Student: Here is the starting design, a 74-residue minibinder: GPTRLEYRKLSPLEKFLVIRQGFLNRLEILSDKLEAKVEASGGDGELLAAAEEEFRQKVHYETGKFRRRAARIK

Its target is the SUKH-4 immunity protein from Streptomyces: MTTTDTESLLGRLLGIPEAEEFLAWPGDFEPSRAGHGAEIRLPSGAPLQAIAGDGGGGTYYQVGAGTGAGRPVLYAGFEGEGGLIAESLPEALELLIGLPYWQDCLPGRGFPLVGLEAEYRSTFPDLDDRRDRVAGLLGLGRPPAPDLVRRLHASVGRSAPDYLPLGPDGSGYAPLG

Here is the predicted structure of the unmutated complex.
């Protein structure tokens, strides 16, 4: 199935229990939480479609007009950090499957991938099998972790100033990196 | 909304409280899922043990994330 529409891809995720469960935890991406975050806007004026939230009050958005899953993905965190994390919803989901700890991988954080992965594997022994199944069920790839980090850093790096969220009173979010 | 302040301008204590609230919210989600599994178990000891172990593993992971975030407070 070709999923070119955000609602279609999210509907597929919600209809596949193993995918929904993995993305809810450890992925921290739940479409049912899309309305739980603070109201934001972009300085660019680009429209935002809330698509999911995390357990800490952060919200994921698709950026731009239309309904396509190919629109960039923006994250606005409860801690007041925000910016682009992927160039499409499929890329964002590949990121979450491969690097559920993606926030620890942001520029300047200083946590080696080997250590982050080791901690996660100690908690989650069937990790690679579940990653492969979820990606397959959603029609997604499994890029190597260094490629996911490079993609994440590129999206984060192009965020300022146009894609740094603003609150309704004009208060600004800090960059993710 | 949760915050209208620029995070970088907060005091270290205020930053900690923000990060702690995110951690507590995530623990609440894990607790709610555990409660649902306990209810669904019908008292089956194997299902209860598995639910408890899964909960402990998830809490351990979330605690590590919280500690890493807290360690970045300046």
């Amino acid at each position: 199935m070709t999923t070119t529409d955000t609602e279609s891809l999210l509907g597929r995720l919600l209809g596949i229990p193993e995918a929904e469960e993995f993305l809810a935890w450890p992925g921290d991406f739940e479409p049912s939480r899309a309305g739980h975050g603070a109201e934001i806007r972009l300085p660019s004026g680009a429209p935002l479609q809330a698509i999911a939230g995390d357990g800490g009050g952060g919200t994921y958005y698709q950026v731009g007009a239309g309904t396509g899953a190919g629109r960039p993905v923006l994250y606005a965190g409860f801690e007041g950090e925000g910016g682009l994390i992927a160039e499409s919803l499929p890329e964002a989901l590949e990121l979450l499957i491969g690097l559920p700890y993606w926030q620890d991988c942001l520029p300047g954080r200083g946590f080696p991938l080997v250590g982050l992965e080791a901690e996660y594997r100690s908690t989650f022994p069937d990790l690679d099998d579940r990653r492969d199944r979820v990606a397959g069920l959603l029609g997604l790839g499994r890029p190597p972790a260094p490629d996911l980090v490079r993609r994440l850093h590129a999206s984060v790096g192009r965020s300022a100033p146009d894609y740094l969220p603003l609150g309704p009173d004009g208060s600004g979010y800090a960059p993710l990196g | 909304g949760p915050t209208r302040l620029e995070y970088r301008k907060l005091s270290p204590l205020e930053k900690f409280l923000v990060i702690r609230q995110g951690f507590l919210n995530r623990l609440e989600i894990l607790s709610d899922k555990l409660e649902a599994k306990v209810e669904a178990s019908g008292g089956d000891g194997e299902l209860l043990a598995a639910a408890e172990e899964e909960f402990r593993q998830k809490v351990h992971y979330e605690t590590g994330k919280f500690r890493r975030r807290a360690a970045r407070i300046k």

How does the binder sit?

Tutor: All the structures and binding outcomes here are computational predictions, not measurements. The binder uses three helices. From the first, Tyr7 lies against target Glu79 and Gly80. From the second, Val18 and Gln21 meet target Phe78, while Arg26 forms salt bridges with target Asp28 and Asp54. The third lays Lys58 and Tyr61 against target Trp25, and pairs Arg68 and Arg69 with acidic target side chains.

Student: What does R4P do in the first helix?

Tutor: Predicted binding is improved. Arg4 only grazes target Pro168, whereas Pro4 nestles against target Ala38, Phe78 and Tyr173. Proline's compact, nonpolar ring probably suits those aromatic faces, and a helix accepts proline most easily near its start. This variant becomes the working design.

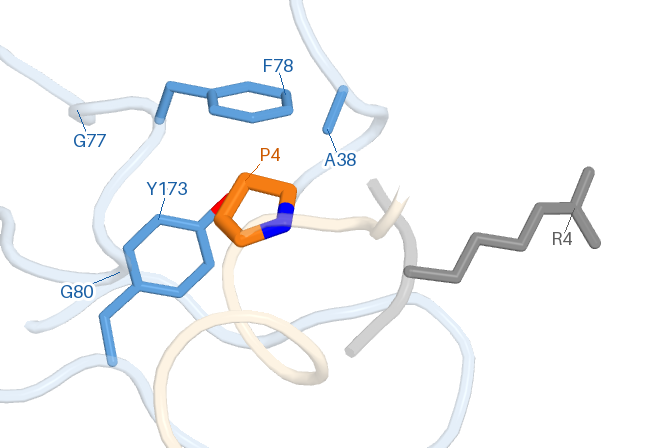
R4P near target Ala38, Phe78 and Tyr173, with the old binder overlaid on the new, the old side chain gray, the new one orange and target residues blue. Dashes in these pictures mark polar contacts in a single prediction; the text counts only contacts that most of the models share.

Student: And K65Y, in the third helix?

Tutor: It is expected to reduce affinity. Lys65 has a marginal contact with target Asp28, and Tyr65 has an equally faint one with target Gln103. Binder Glu62 also loses its hydrogen bond to target Trp25. The mutation seems to give up a positive charge near an acid without finding a seat for the ring, so Lys65 stays.

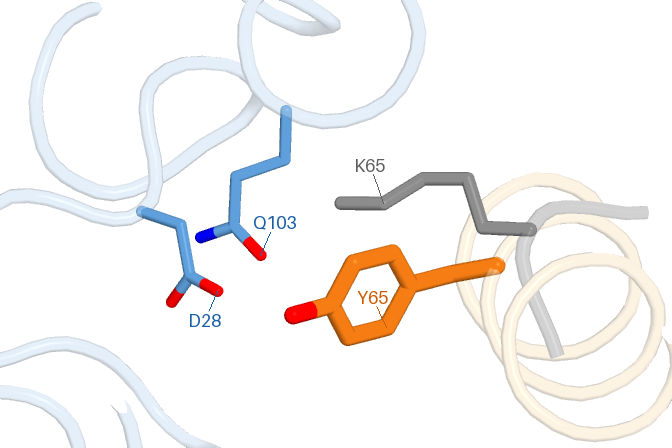
K65Y, shown with target Asp28 and Gln103.

Student: How does L30Y fare in the second helix?

Tutor: Predicted binding is essentially unchanged. Either side chain rests against target Trp25, so an aromatic ring apparently offers little that leucine doesn't. A salt bridge appears between binder Lys65 and target Asp28, without a net benefit. The working design keeps Leu30.

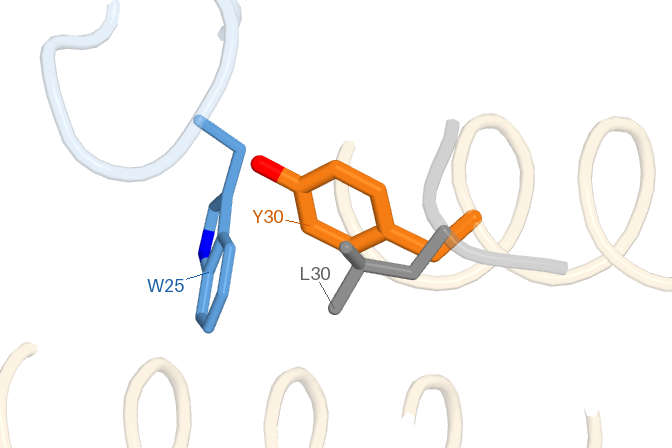
L30Y beside target Trp25.

Student: What about I19Y, on the same helix?

Tutor: It underperforms in silico. Both residues lean on target Glu79, but elsewhere binder Pro4 loses target Ala38 and Phe78, and binder Leu5 loses target Ser171. Binder Thr3 picks up target Pro168 and Asp169 instead. The bulkier ring may shift the first helix away from a better seat. Ile19 is retained.

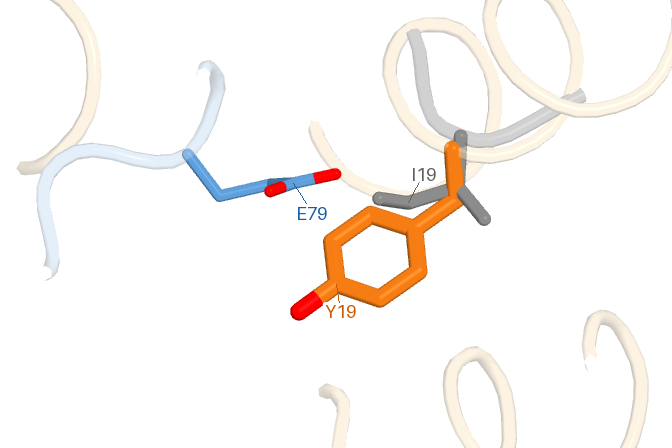
I19Y beside target Glu79.

Student: Does I29V, also in the second helix, make a difference?

Tutor: Expected affinity is about the same. Ile29 touches target Arg33, and the smaller valine keeps that contact and adds target Gly55. Elsewhere, gains such as a hydrogen bond from binder Asn25 to the backbone of target Gly56 come with losses such as binder Pro4's contact with target Ala38. These may cancel, and the mutation is not kept.

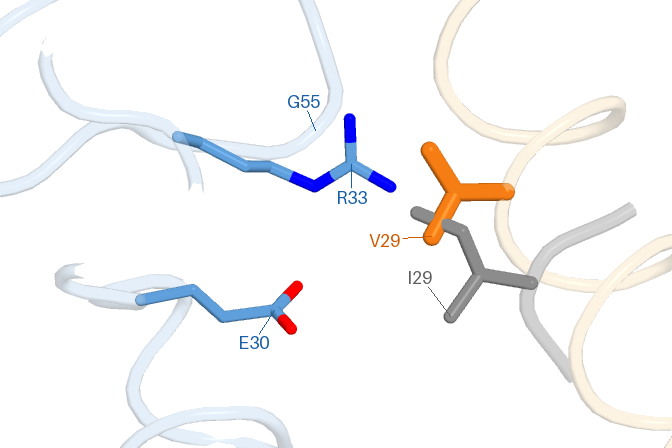
I29V with target Glu30, Arg33 and Gly55.

Student: What happens with R26Q, about a turn away?

Tutor: This step is predicted to boost binding. Arg26 bridges to target Asp28 and Asp54 and lies against Gly55, while Gln26 merely brushes that glycine. Elsewhere, binder Tyr7 gains target Phe78, binder Gln57 moves from target Thr123 to Trp25, and binder His60 hydrogen-bonds to that threonine, though binder Ile19 and Glu62 give up contacts.

The local contacts alone don't explain the gain. Salt bridges must repay the cost of stripping water from their charges, and perhaps a shorter, neutral side chain lets the whole binder settle better. Gln26 joins Pro4 in the working design.

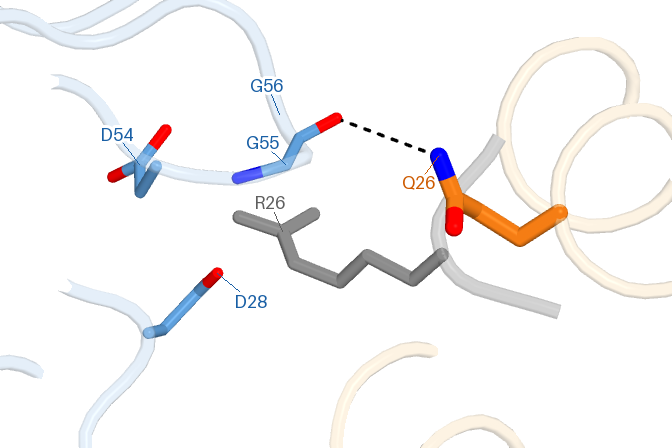
R26Q with target Asp28, Asp54, Gly55 and Gly56.

Student: How does I19K compare with that design?

Tutor: It comes out about level in silico. Ile19 now only skims target Glu79, and Lys19 forms a salt bridge with it. However, binder Arg69 switches from that glutamate to target Asp104, which binder Arg72 loses. The charges appear to trade partners with little overall gain, so Ile19 stays.

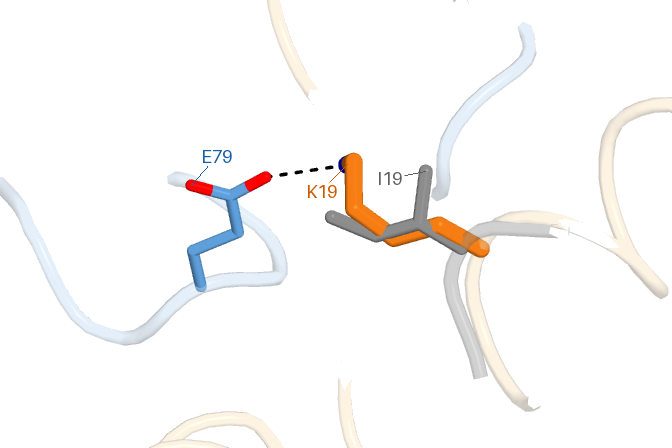
I19K beside target Glu79.

Student: What does A49E do in the third helix?

Tutor: It leaves predicted binding much as it was. Neither alanine nor glutamate makes a lasting contact with the target, so the added charge presumably has nothing to act on. Ala49 remains.

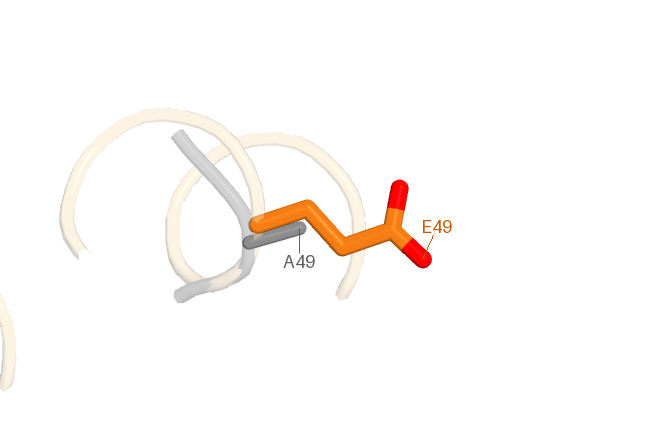
A49E, with no target residue near enough to draw.

Student: And R8I, in the first helix?

Tutor: No real change in affinity is expected. Arginine and isoleucine both lie against target Gly80, which suggests that this contact doesn't need a charge. The working design keeps Arg8.

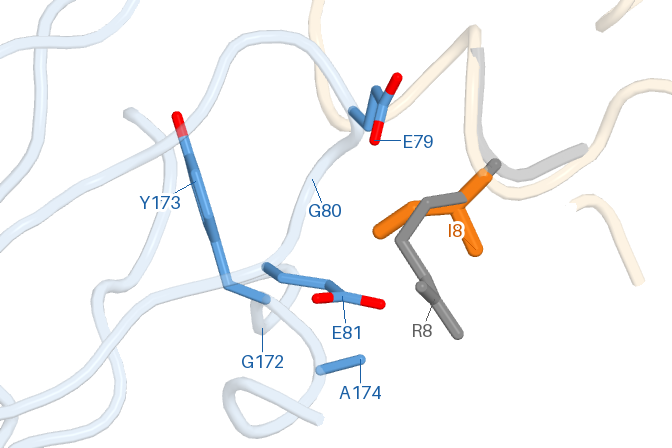
R8I with target Glu79, Gly80, Glu81 and Tyr173.

Student: What comes of G22F, in the second helix?

Tutor: It is expected to enhance affinity. Gly22 has no stable contact, but Phe22 reaches target Gly56, Gly57 and Phe78. Glycines leave their backbone open to a flat ring, and the neighbouring phenylalanine offers a nonpolar partner, so the new side chain probably fills a vacant space. Replacing glycine may also steady the helix.

Binder Arg8 gains a hydrogen bond to the backbone of target Glu79, and binder Gln26 settles against target Gly55, although binder Glu54 comes near the like charge of target Glu21. Phe22 is carried forward.

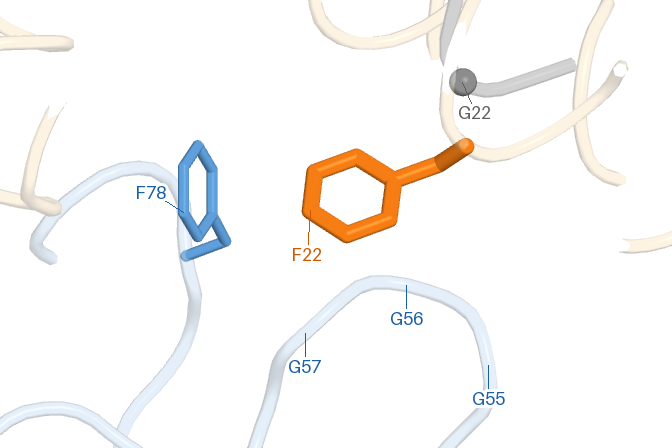
G22F with target Gly55, Gly56, Gly57 and Phe78.

Student: How about R69H, in the third helix?

Tutor: Predicted binding is reduced. Arg69 both hydrogen-bonds to the backbone of target Gly56 and forms a salt bridge with target Glu79. His69 touches target Phe78 and hydrogen-bonds to Glu79, but makes neither original interaction. Among other shifts, binder Phe22 loses target Gly57. Histidine is shorter and mostly neutral, so it likely lacks the reach and charge for this site. Arg69 stays.

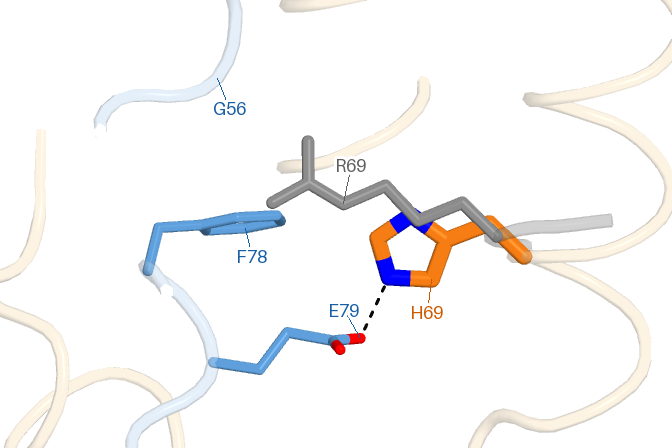
R69H with target Gly56, Phe78 and Glu79.

Student: What is the result for P12A, in the second helix?

Tutor: The two variants perform alike in silico. Neither residue engages the target consistently, and any change in backbone flexibility seems to matter little. Pro12 is retained.

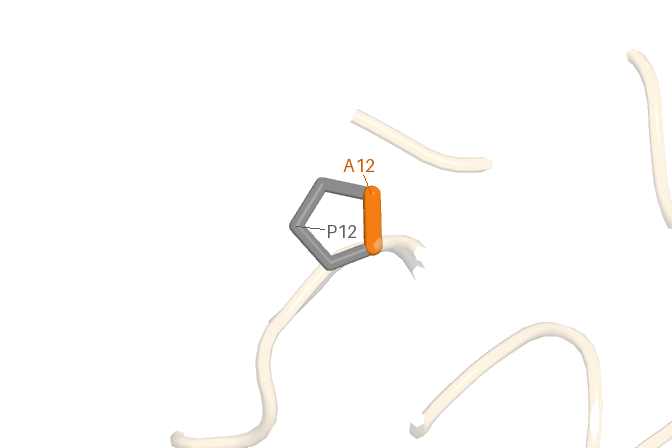
P12A, with no target residue close enough to show.

Student: And A71Y, in the third helix?

Tutor: Predicted binding holds steady. Ala71 sits at the fringe of target Phe111, and Tyr71 makes no persistent contact at all. A nearby aromatic residue doesn't guarantee that two rings will meet. The working design keeps alanine.

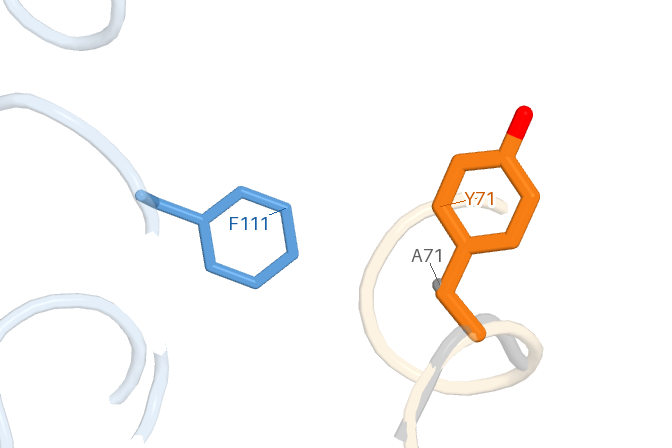
A71Y near target Phe111.

Student: What does I19L give?

Tutor: Expected affinity hardly moves. Like isoleucine, leucine only grazes target Glu79, and it is not adopted. This position tolerates leucine and lysine, so the trouble with tyrosine may be its broad, rigid ring, though that step uses an earlier working design.

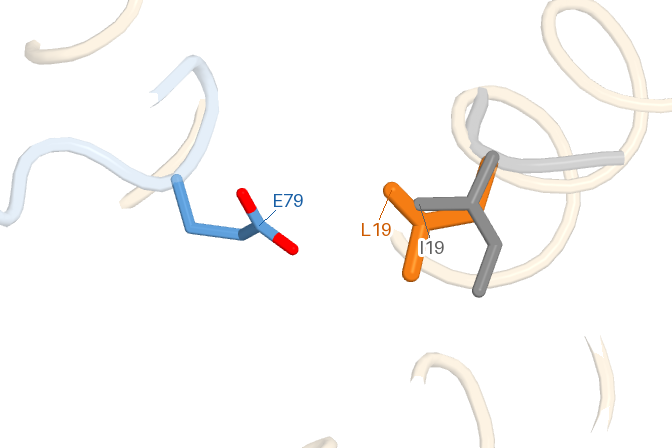
I19L beside target Glu79.

Student: How does Q57N fare in the third helix?

Tutor: It roughly matches the working design in silico. Gln57 rests on target Trp25, while the shorter Asn57 meets target Thr123. Binder His60 loses its hydrogen bond to that threonine, but binder Glu54 is no longer close to target Glu21. The lost bond and the eased repulsion may balance. Gln57 stays.

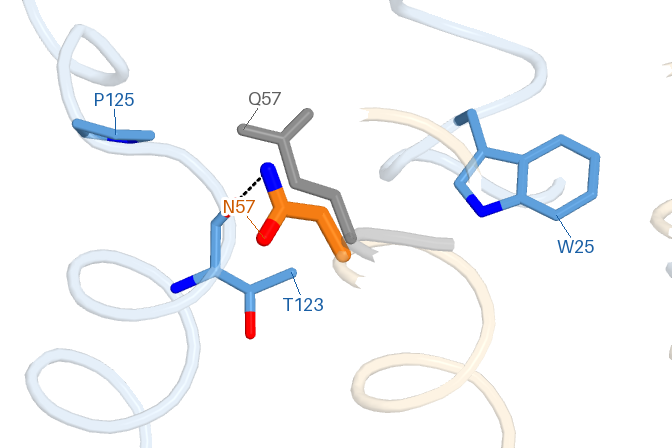
Q57N with target Trp25, Thr123 and Pro125.

Student: What about R8K?

Tutor: Predicted binding is about the same. Lysine keeps the contact with target Gly80 and hydrogen-bonds to the backbone of target Gly172 in place of Glu79, while binder Pro2 loses target Phe78. One backbone partner seems about as useful as the other, and Arg8 remains.

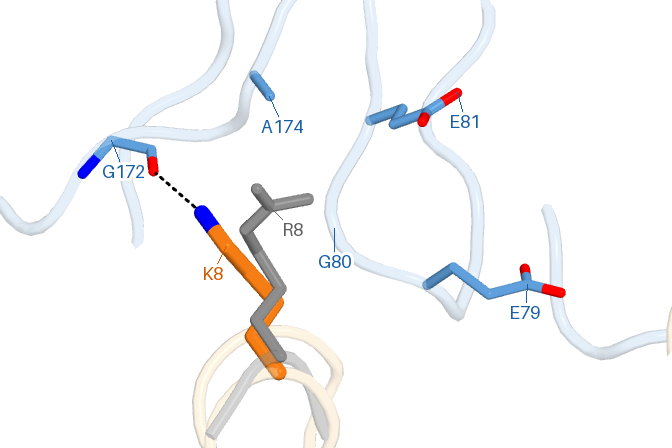
R8K with target Glu79, Gly80 and Gly172.

Student: And K58R, in the third helix?

Tutor: It is expected to leave affinity largely unchanged. Both side chains lie against target Trp25, as long, positively charged residues often do with tryptophan. Binder Glu54 leaves target Glu21 and touches that tryptophan too, with no clear benefit. Lys58 is kept.

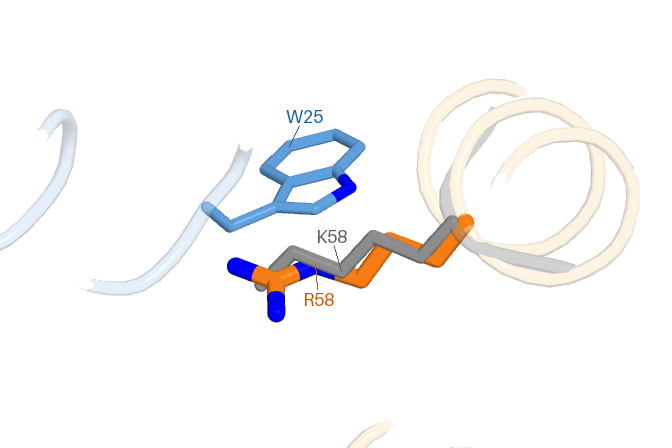
K58R beside target Trp25.

Student: Which design comes out best overall?

Tutor: R4P/G22F/R26Q, which far outperforms the start in silico and has a confidently predicted interface. Its sequence is: GPTPLEYRKLSPLEKFLVIRQFFLNQLEILSDKLEAKVEASGGDGELLAAAEEEFRQKVHYETGKFRRRAARIK

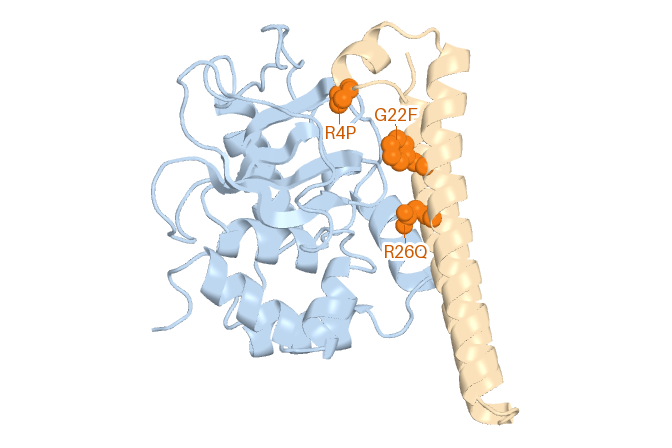
The whole complex, with the target pale blue, the binder pale orange and the R4P/G22F/R26Q side chains as orange spheres.

Student: So what does this target want from a binder?

Tutor: The predictions favor nonpolar cover around target Phe78: a compact proline at binder position 4 and an aromatic ring at 22, supported by Tyr7 and Val18. At target Trp25, the modelled interface uses binder Gln57, a long positive side chain at 58 and the ring of Tyr61. Target Asp28, Glu79, Asp104 and Glu119 are met by positive charges from binder Lys65, Arg68, Arg69 and Arg72. Of those four, only 65 and 69 are probed by mutation, and the roles of the others, like those of Tyr7, Val18 and Tyr61, are inferred from contacts.

The predictions also favor neutral glutamine over arginine at binder position 26, so an available salt bridge isn't always worth making. They disfavor tyrosine at 19 or 65 and histidine at 69, and they show little return from conservative swaps at 8, 19, 29, 57 and 58, or from side chains that don't reach the target.